# Stepwise replacements in a nanobody against a DUF4365 protein

The target was a DUF4365 domain-containing protein from Bacteroidota.

Target sequence: MNEEFDDIERLIIKEFEEFLSDVEIHGFSGDTTWTFQLKKRLAQLGDRLGYKVSVGGLGEDFAGEWMYDVVWFVEDEDGCLIKVPLIVESEWDKKYSGIKYDFEKLLIGNAERRLIICQAKGSEIENLFIKLENAIVKFQENKNDRFLIAVLNCNTDDEFHYRTFTKN

Starting nanobody, numbered sequentially rather than by an antibody scheme: QVQLQESGGGSVQAGGSLRLSCVASGSIFSILAMDWYRQAPGKQRELVAGISTSGSTIYGDFVKGRFTISRDNAKNTVYLQMDSLKPEDTAVYYCAAFLRVSPTIVKFYWGHGTQVTVSS

Modelled complex:
């Protein structure tokens, strides 16, 4: 059962849709470039929302890479970790075995929201959503976790498909 | 095939009021949120107000109770009532919509903008 996107998810989706427009204008290509640009946008969004951000390859403005492609986090005045609003994994391998590996890292992570960014052929996108949602339902340890699933249609490279899911 | 049409902009004296409207039309599966942004010359576009399908609202800090966003879902329309206008409110005001265009596809659309000019 799909839920409506919340305010944070709408902001994330807005960044992704603006990135797709930039790809059209600037001709960005290749998995490395796409990963870098999406990580950059997510890191900048986290910073604007008042979070600290862990991300690799974006210089000293952000904390370095820590376990996931992007982490939004909050520390108290003593530097203790108190909150993890977002963890992100991206995987461009079209094979489910590759996507599953990165997605399972999100399943075991302790965070308020989890984002998987991946791609599939247009005809396979619905089945991929079903597989990922089933994996969430079957995993017995999380309660009340929120997932955002973003799947690029790799037949066109110009549209993301999104679903959000809350595990109860 | 989605269009956003703003209206209601114009010139007023400081302390005056304007009401902006934005109508969304075209191939729309559902409207998730509609927002107003503004851009003054030489400045970045900034959020003025937003309203979600649940009726939840947000406002930019500079609004300080002077503006009110509302919606008419039957007409796919949002309104921005702007009261107690100041010269610093002079800007192009843009409607933006966060629309579901299919069960899994979401798009963010911008209107063309409407000029608001507040004279001292």
């Amino acid at each position: 059962m799909n839920e409506e996107f919340d305010d944070i998810e709408r902001l994330i989706i807005k960044e992704f849709e603006e990135f797709l427009s930039d790809v059209e204008i600037h001709g960005f290509s290749g998995d490395t470039t796409w990963t870098f640009q999406l990580k950059k946008r997510l890191a900048q969004l986290g910073d604007r929302l008042g979070y600290k951000v862990s991300v690799g390859g974006l210089g000293e403005d952000f904390a370095g890479e820590w376990m996931y492609d992007v982490v939004w986090f909050v520390e108290d005045e003593d530097g203790c970790l108190i909150k993890v609003p977002l963890i992100v994994e991206s995987e461009w391998d079209k094979k489910y075995s590759g996507i599953k590996y990165d997605f399972e890292k999100l399943l075991i992570g302790n965070a308020e929201r989890r984002l998987i960014i991946c791609q599939a052929k247009g005809s396979e996108i619905e089945n991929l959503f079903i597989k990922l949602e089933n994996a969430i339902v079957k995993f017995q340890e999380n309660k009340n976790d929120r997932f955002l699933i973003a799947v690029l249609n790799c037949n066109t490279d110009d549209e993301f498909h999104y679903r959000t899911f809350t595990k109860n | 095939q989605v269009q956003l049409q703003e209206s209601g902009g114009g010139s007023v004296q400081a302390g005056g009021s304007l009401r902006l409207s934005c109508v969304a039309s075209g191939s729309i599966f559902s409207i998730l949120a509609m927002d107003w942004y503004r851009q003054a010359p030489g400045k970045q576009r900034e959020l003025v107000a937003g309203i979600s399908t649940s009726g939840s609202t947000i406002y930019g800090d500079f609004v300080k109770g002077r503006f009110t966003i509302s919606r008419d879902n039957a007409k796919n329309t949002v309104y921005l009532q702007m009261d107690s206008l100041k010269p610093e409110d002079t800007a192009v005001y843009y409607c933006a919509a966060f629309l579901r265009v299919s069960p899994t596809i979401v798009k963010f659309y911008w209107g063309h903008g409407t000029q608001v000019t507040v004279s001292s």

All structures and binding outcomes here were computed, and none was checked by experiment.

## Step 1: S54E

S54E seemed to diminish predicted affinity. Ser54, in the binder's CDR2, had no stable contact with the target, and with glutamate the complex could not be modelled reliably. The contacts did not explain the loss, and the starting design remained the baseline, the best design so far.

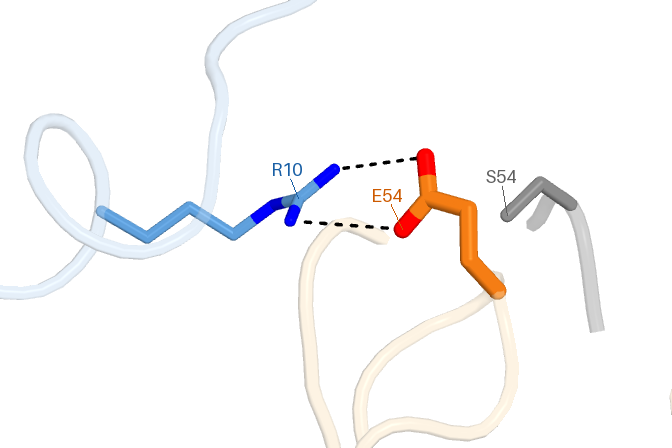
S54E near target Arg10, with the old side chain gray, the new one orange and target residues blue. Each close-up shows one of several predicted models, with close polar atoms joined by dashes; the discussion ignores those that don't recur across predictions.

## Step 2: L32R

For L32R, the direction of predicted binding was sharply downward. Leu32 in CDR1 had rested against Phe5 in a target loop. Arginine put a long, charged side chain in place of that hydrophobic contact, but no trustworthy pose emerged to show the cause. The baseline stood.

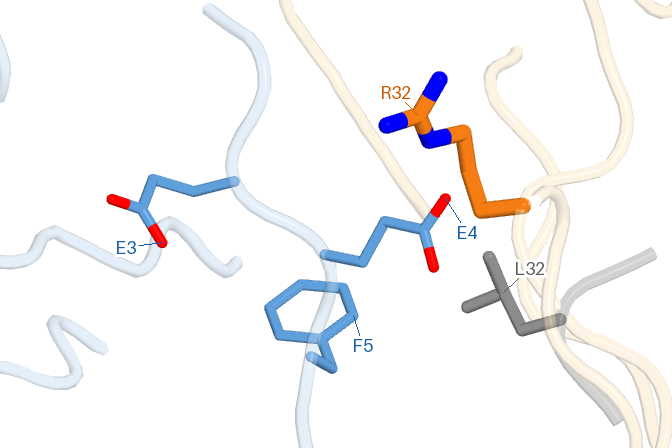
L32R with target Glu3, Glu4 and Phe5.

## Step 3: R100N and F108E

Against the baseline, the variant with R100N and F108E lost heavily on predicted affinity and was dropped. In CDR3, Arg100 had grazed target Glu4 and Phe5, while Phe108 lay against target Lys14. The pair removed a ring and made the binder more negative toward an acidic target. The pose became uncertain, and neither replacement could be blamed alone.

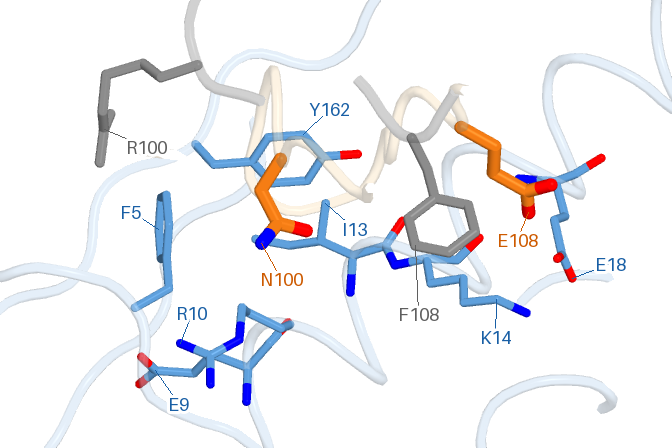
R100N and F108E laid onto the earlier pose, with target residues including Phe5, Arg10 and Lys14.

## Step 4: I105H

Introducing I105H lowered predicted binding. Ile105 in CDR3 had packed against His161 on a target strand. A flat, polar histidine may have fitted there less well than a branched hydrocarbon, though the model offered no dependable pose. Isoleucine stayed.

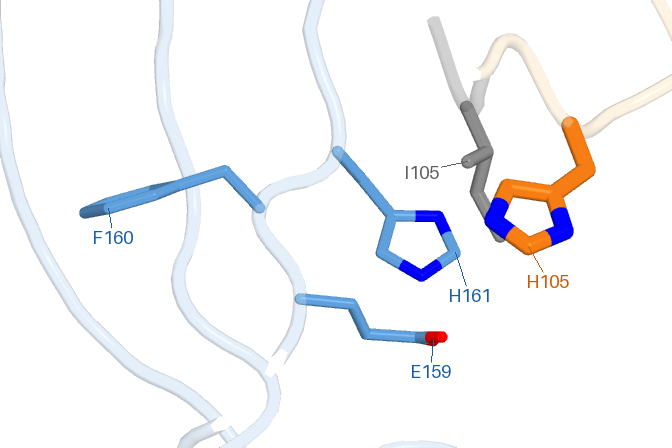
I105H with target Glu159, Phe160 and His161.

## Step 5: K107N

K107N appeared to weaken modelled affinity greatly. Lys107 in CDR3 had formed a salt bridge with Glu17 on a target helix, which short, neutral asparagine could not reproduce. With no reliable pose, it was unclear whether that was the cause. Lysine was retained.

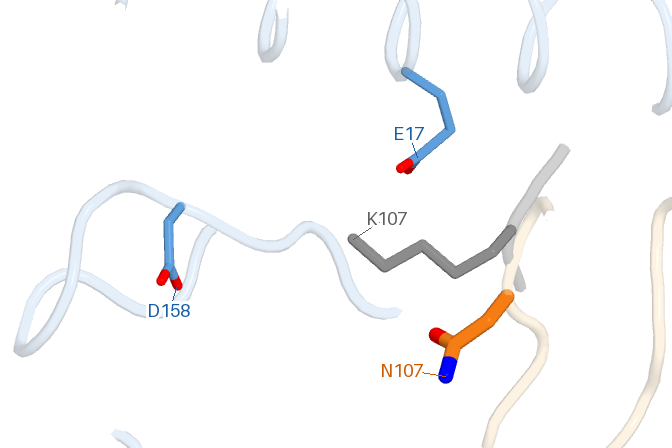
K107N with target Glu17 and Asp158.

## Step 6: L32Q

With L32Q, predicted binding moved in neither direction. Leucine's packing against target Phe5 gave way to light contact with target Glu4, Phe5 and Arg10. Binder Tyr37 gained packing against target Lys14, while binder Lys107 lost its salt bridge. Neither the leucine nor that bridge therefore looked essential. The baseline was unchanged.

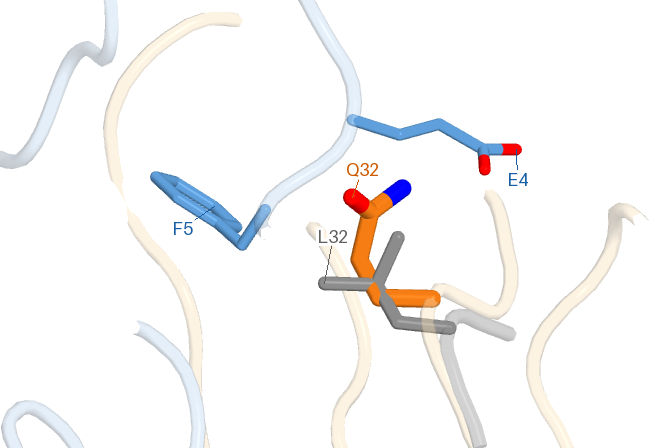
L32Q with target Glu4 and Phe5.

## Step 7: S52V

The S52V variant fell far behind the baseline in predicted affinity and was discarded. Ser52 in CDR2 had only brushed target Arg10. Branched, nonpolar valine may have crowded that charged side chain, but there was no credible pose in which to check.

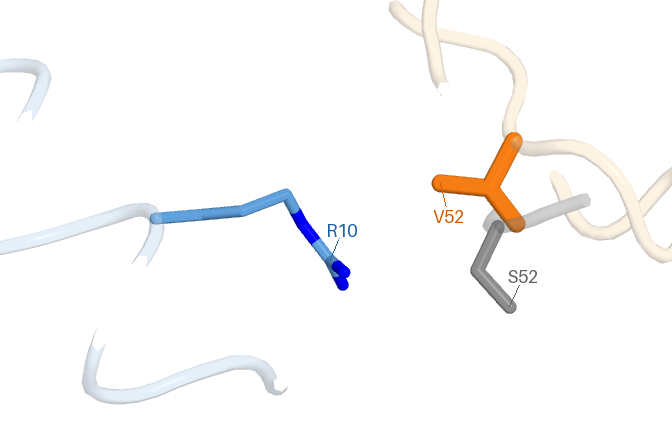
S52V beside target Arg10.

## Step 8: F98W

Introducing F98W cut predicted binding sharply. Phe98 in CDR3 had lain against Arg10 and Ile13 on the target helix. Tryptophan is also aromatic, but its larger ring system may not have fitted the space. The complex could no longer be placed reliably, and phenylalanine stayed.

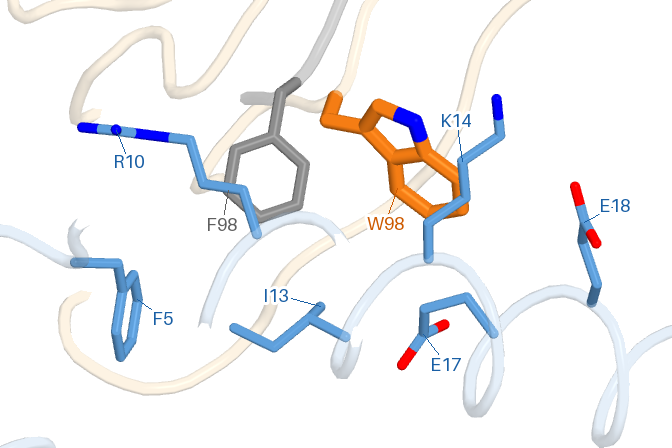
F98W with target residues including Phe5, Arg10, Ile13 and Lys14.

## Step 9: T104L

T104L seemed to reduce predicted affinity and was not kept. Thr104 in CDR3 had packed against target Phe129, His161 and Arg163, hydrogen-bonded to His161, and paired backbone to backbone with target Tyr162. Leucine, bulkier and lacking a hydroxyl, plausibly disturbed this close fit, although its pose was unresolved.

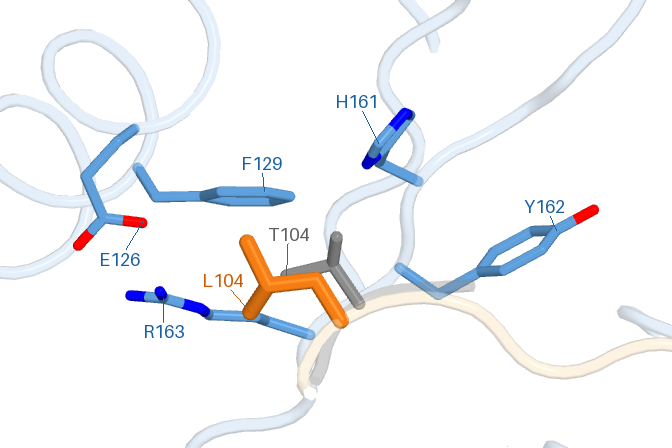
T104L laid onto the earlier pose, with target Glu126, Phe129, His161, Tyr162 and Arg163.

## Step 10: P103D and F108Y

For P103D with F108Y, both in CDR3, predicted binding went upward. Pro103 had made no lasting contact, whereas Asp103 hydrogen-bonded to target Asn2 and formed a salt bridge with target Arg163, despite the like charge of target Glu126 nearby. Tyr108 kept the ring against target Lys14 and added a hydrogen bond to the backbone of target Arg10.

Elsewhere, binder Ser56 gained a hydrogen bond to target Asp7, and the binder's Lys107 salt bridge disappeared. This step could not divide the credit between the replacements, and both entered the new baseline.

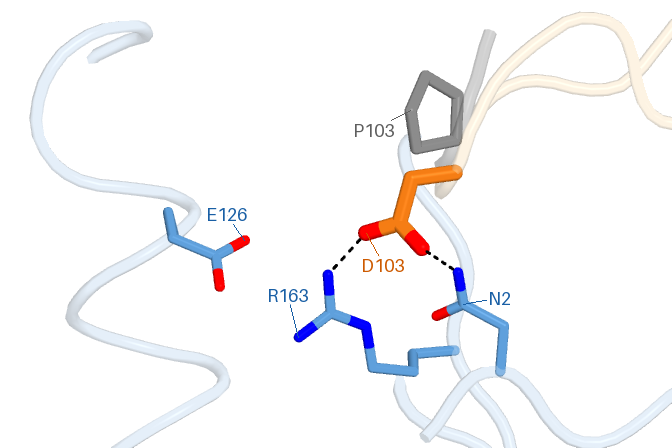
P103D with target Asn2, Glu126 and Arg163.

## Step 11: L32R

Against the new baseline, L32R won on predicted affinity and was carried forward. Leu32 no longer had a stable contact to give up, and arginine reached target Glu4 to form a salt bridge. The same replacement had fared very badly in step 2, so its value apparently depended on the rest of the interface, perhaps on firmer anchoring by CDR3.

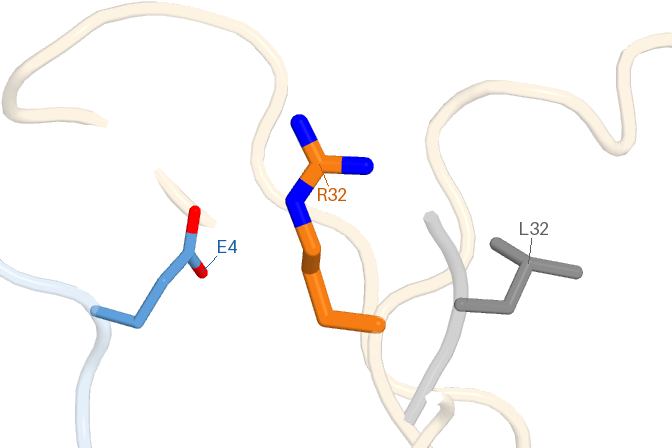
L32R with target Glu4.

## Step 12: S54E

Introducing S54E here left predicted binding essentially intact. Neither serine nor glutamate held a contact with the target. Binder Arg100 gained a salt bridge to target Glu4, while binder Thr104 lost its packing against target Arg163. The penalty of step 1 did not recur, but the baseline kept serine.

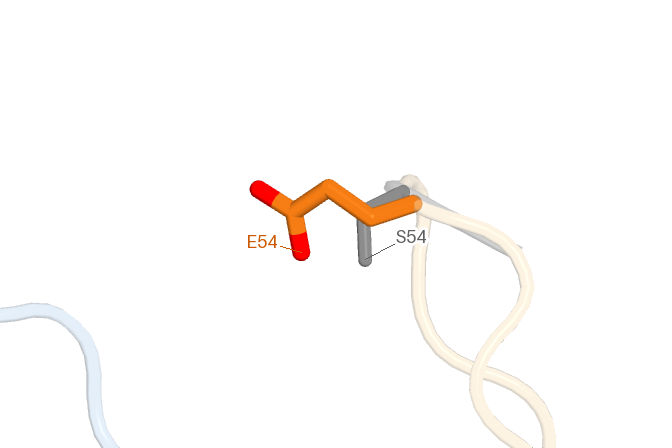
S54E, with no target residue close enough to draw.

## Step 13: G50N and I105L

Together, G50N and I105L appeared to diminish predicted affinity severely, and neither was kept. Gly50 in CDR2 had skimmed target Arg10, and binder Ile105 had packed against target Glu159 and His161. Asparagine added bulk where there had been no side chain, and leucine moved a branch point. Either could have spoiled the fit, and no reliable pose was found.

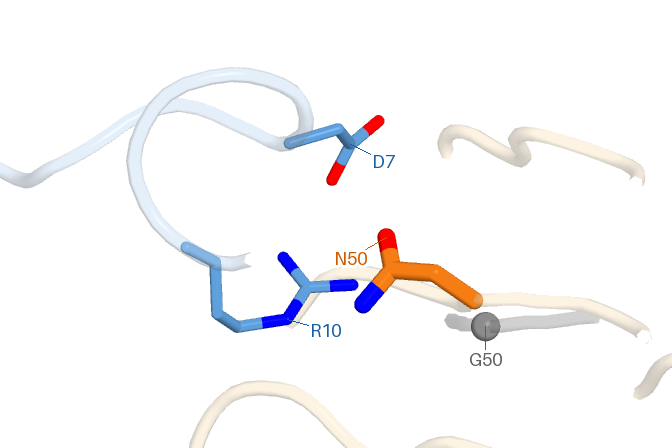
G50N laid onto the earlier pose, with target Asp7 and Arg10.

## Step 14: F98L

With F98L, predicted binding went steeply downward. Leucine touched target Phe5, Arg10 and Ile13, as phenylalanine had, but the binder shifted. Its Arg32 lost the salt bridge to target Glu4, its Leu47 left target Leu11, and its Ser56 lost the bond to target Asp7.

New contacts, including a salt bridge from binder Lys107 to target Glu159, evidently did not compensate. Taken with F98W, this suggested that phenylalanine's size and shape set the binder's position. It stayed in the baseline.

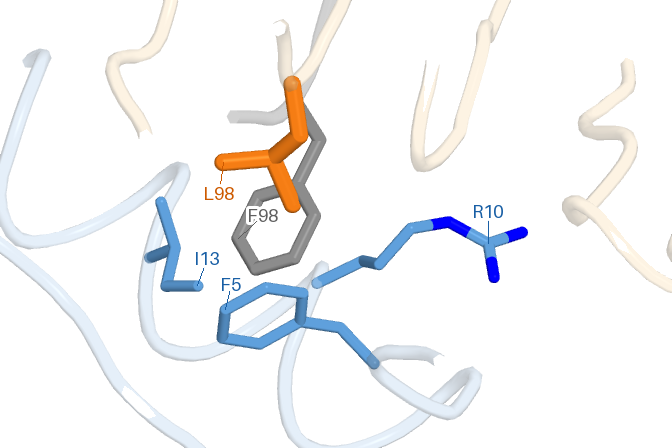
F98L with target Phe5, Arg10 and Ile13, the old binder laid onto the new pose.

## Step 15: Y108F

The Y108F variant lost to the baseline by a wide margin in predicted affinity. The ring still lay against target Lys14, but the hydrogen bond to the backbone of target Arg10 vanished. Binder Ser56 also let go of target Asp7, and binder Val106 of target Glu17. Because only the hydroxyl was removed, this reversal isolated its importance in this baseline. Tyrosine remained.

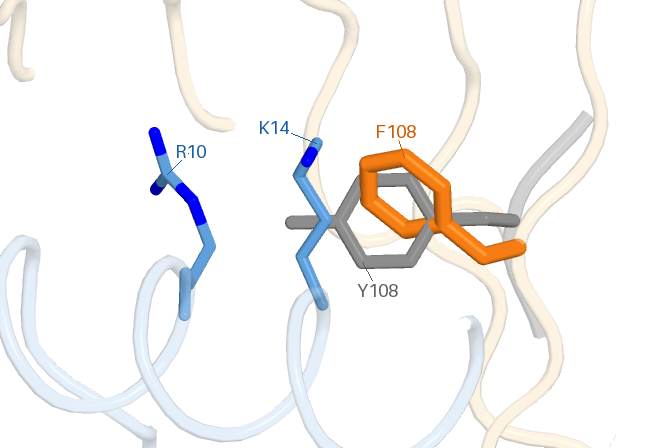
Y108F with target Arg10 and Lys14.

## Step 16: T57I

Introducing T57I raised predicted binding, giving a new baseline. At this CDR2 position, threonine and isoleucine both made only glancing contact with target Asp7, and binder Thr104 lost its packing against target Arg163. The contacts did not account for the gain.

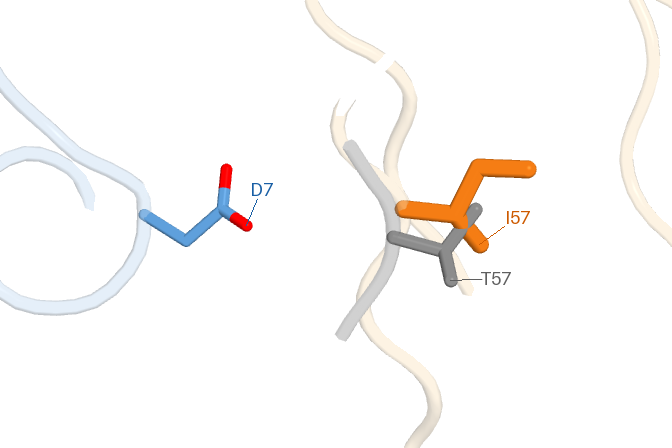
T57I beside target Asp7.

## Step 17: S30G

S30G seemed to leave predicted affinity intact. Neither residue at this CDR1 position engaged the target steadily, which probably explained the tolerance. Binder Arg100 picked up a salt bridge to target Glu4 with no clear benefit, and the baseline stood.

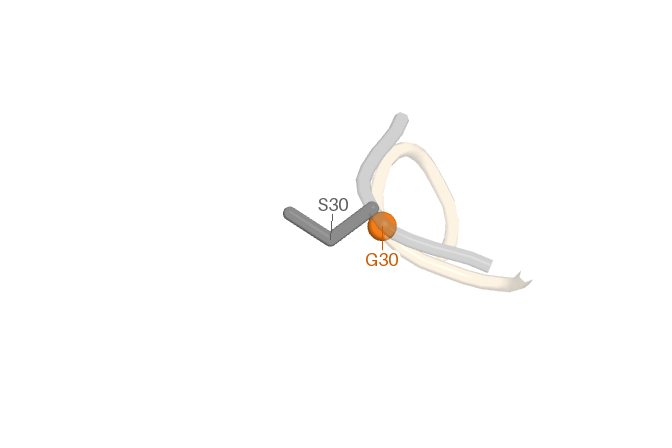
S30G, with no target residue close enough to draw.

## Step 18: S54E

For S54E on this baseline, predicted binding showed no clear movement. Serine had no stable contact, and glutamate just grazed target Glu4, a like charge that offered no favorable pairing. Serine was retained.

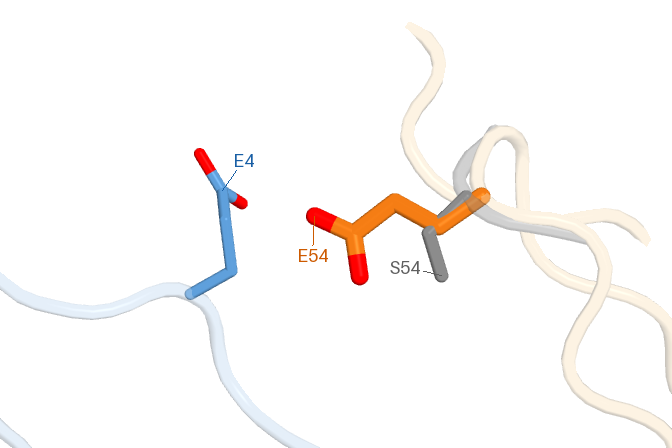
S54E near target Glu4.

## The resulting design

The best design carried L32R, T57I, P103D and F108Y. It was predicted to bind far better than the start, and its interface was modelled with confidence.

Final sequence: QVQLQESGGGSVQAGGSLRLSCVASGSIFSIRAMDWYRQAPGKQRELVAGISTSGSIIYGDFVKGRFTISRDNAKNTVYLQMDSLKPEDTAVYYCAAFLRVSDTIVKYYWGHGTQVTVSS

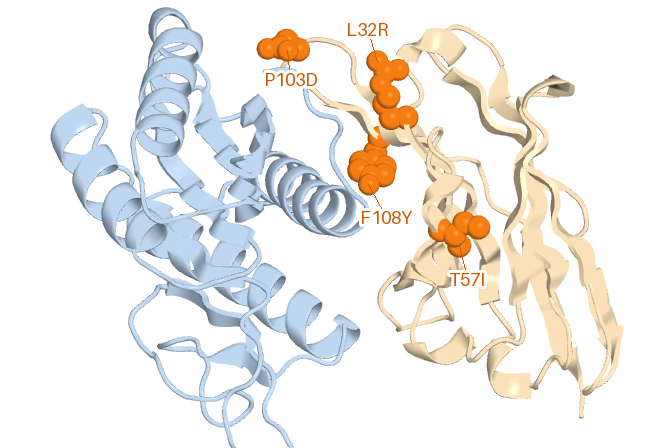
The final complex, with the target pale blue, the binder pale orange and side chains that differ from the start as orange spheres.

## What this target wants from a binder

Along the target helix, the predictions favored ring side chains of particular shape: binder Phe98 against target Phe5, Arg10 and Ile13, and binder Tyr108 against target Lys14, with its hydroxyl reaching the Arg10 backbone. Around them, the binder's Asp35 formed a salt bridge with target Arg10, its Ser56 bonded to target Asp7, and its framework residues Tyr37, Leu47 and Trp110 packed along the helix.

At the target strand bearing His161 and Tyr162, the predictions favored small, polar threonine at binder position 104 and isoleucine at 105. Complementary charges suited the edges: binder Arg32 for target Glu4, once CDR3 had changed, and binder Asp103 for target Arg163, though that aspartate was never tested alone. Isoleucine at binder position 57 and lysine at 107 were preferred for reasons the contacts left unclear.

The predictions argued against resizing binder Phe98, removing the Tyr108 hydroxyl, or placing valine at binder position 52, leucine at 104 or histidine at 105. The replacements tried at binder positions 30 and 54 offered no gain.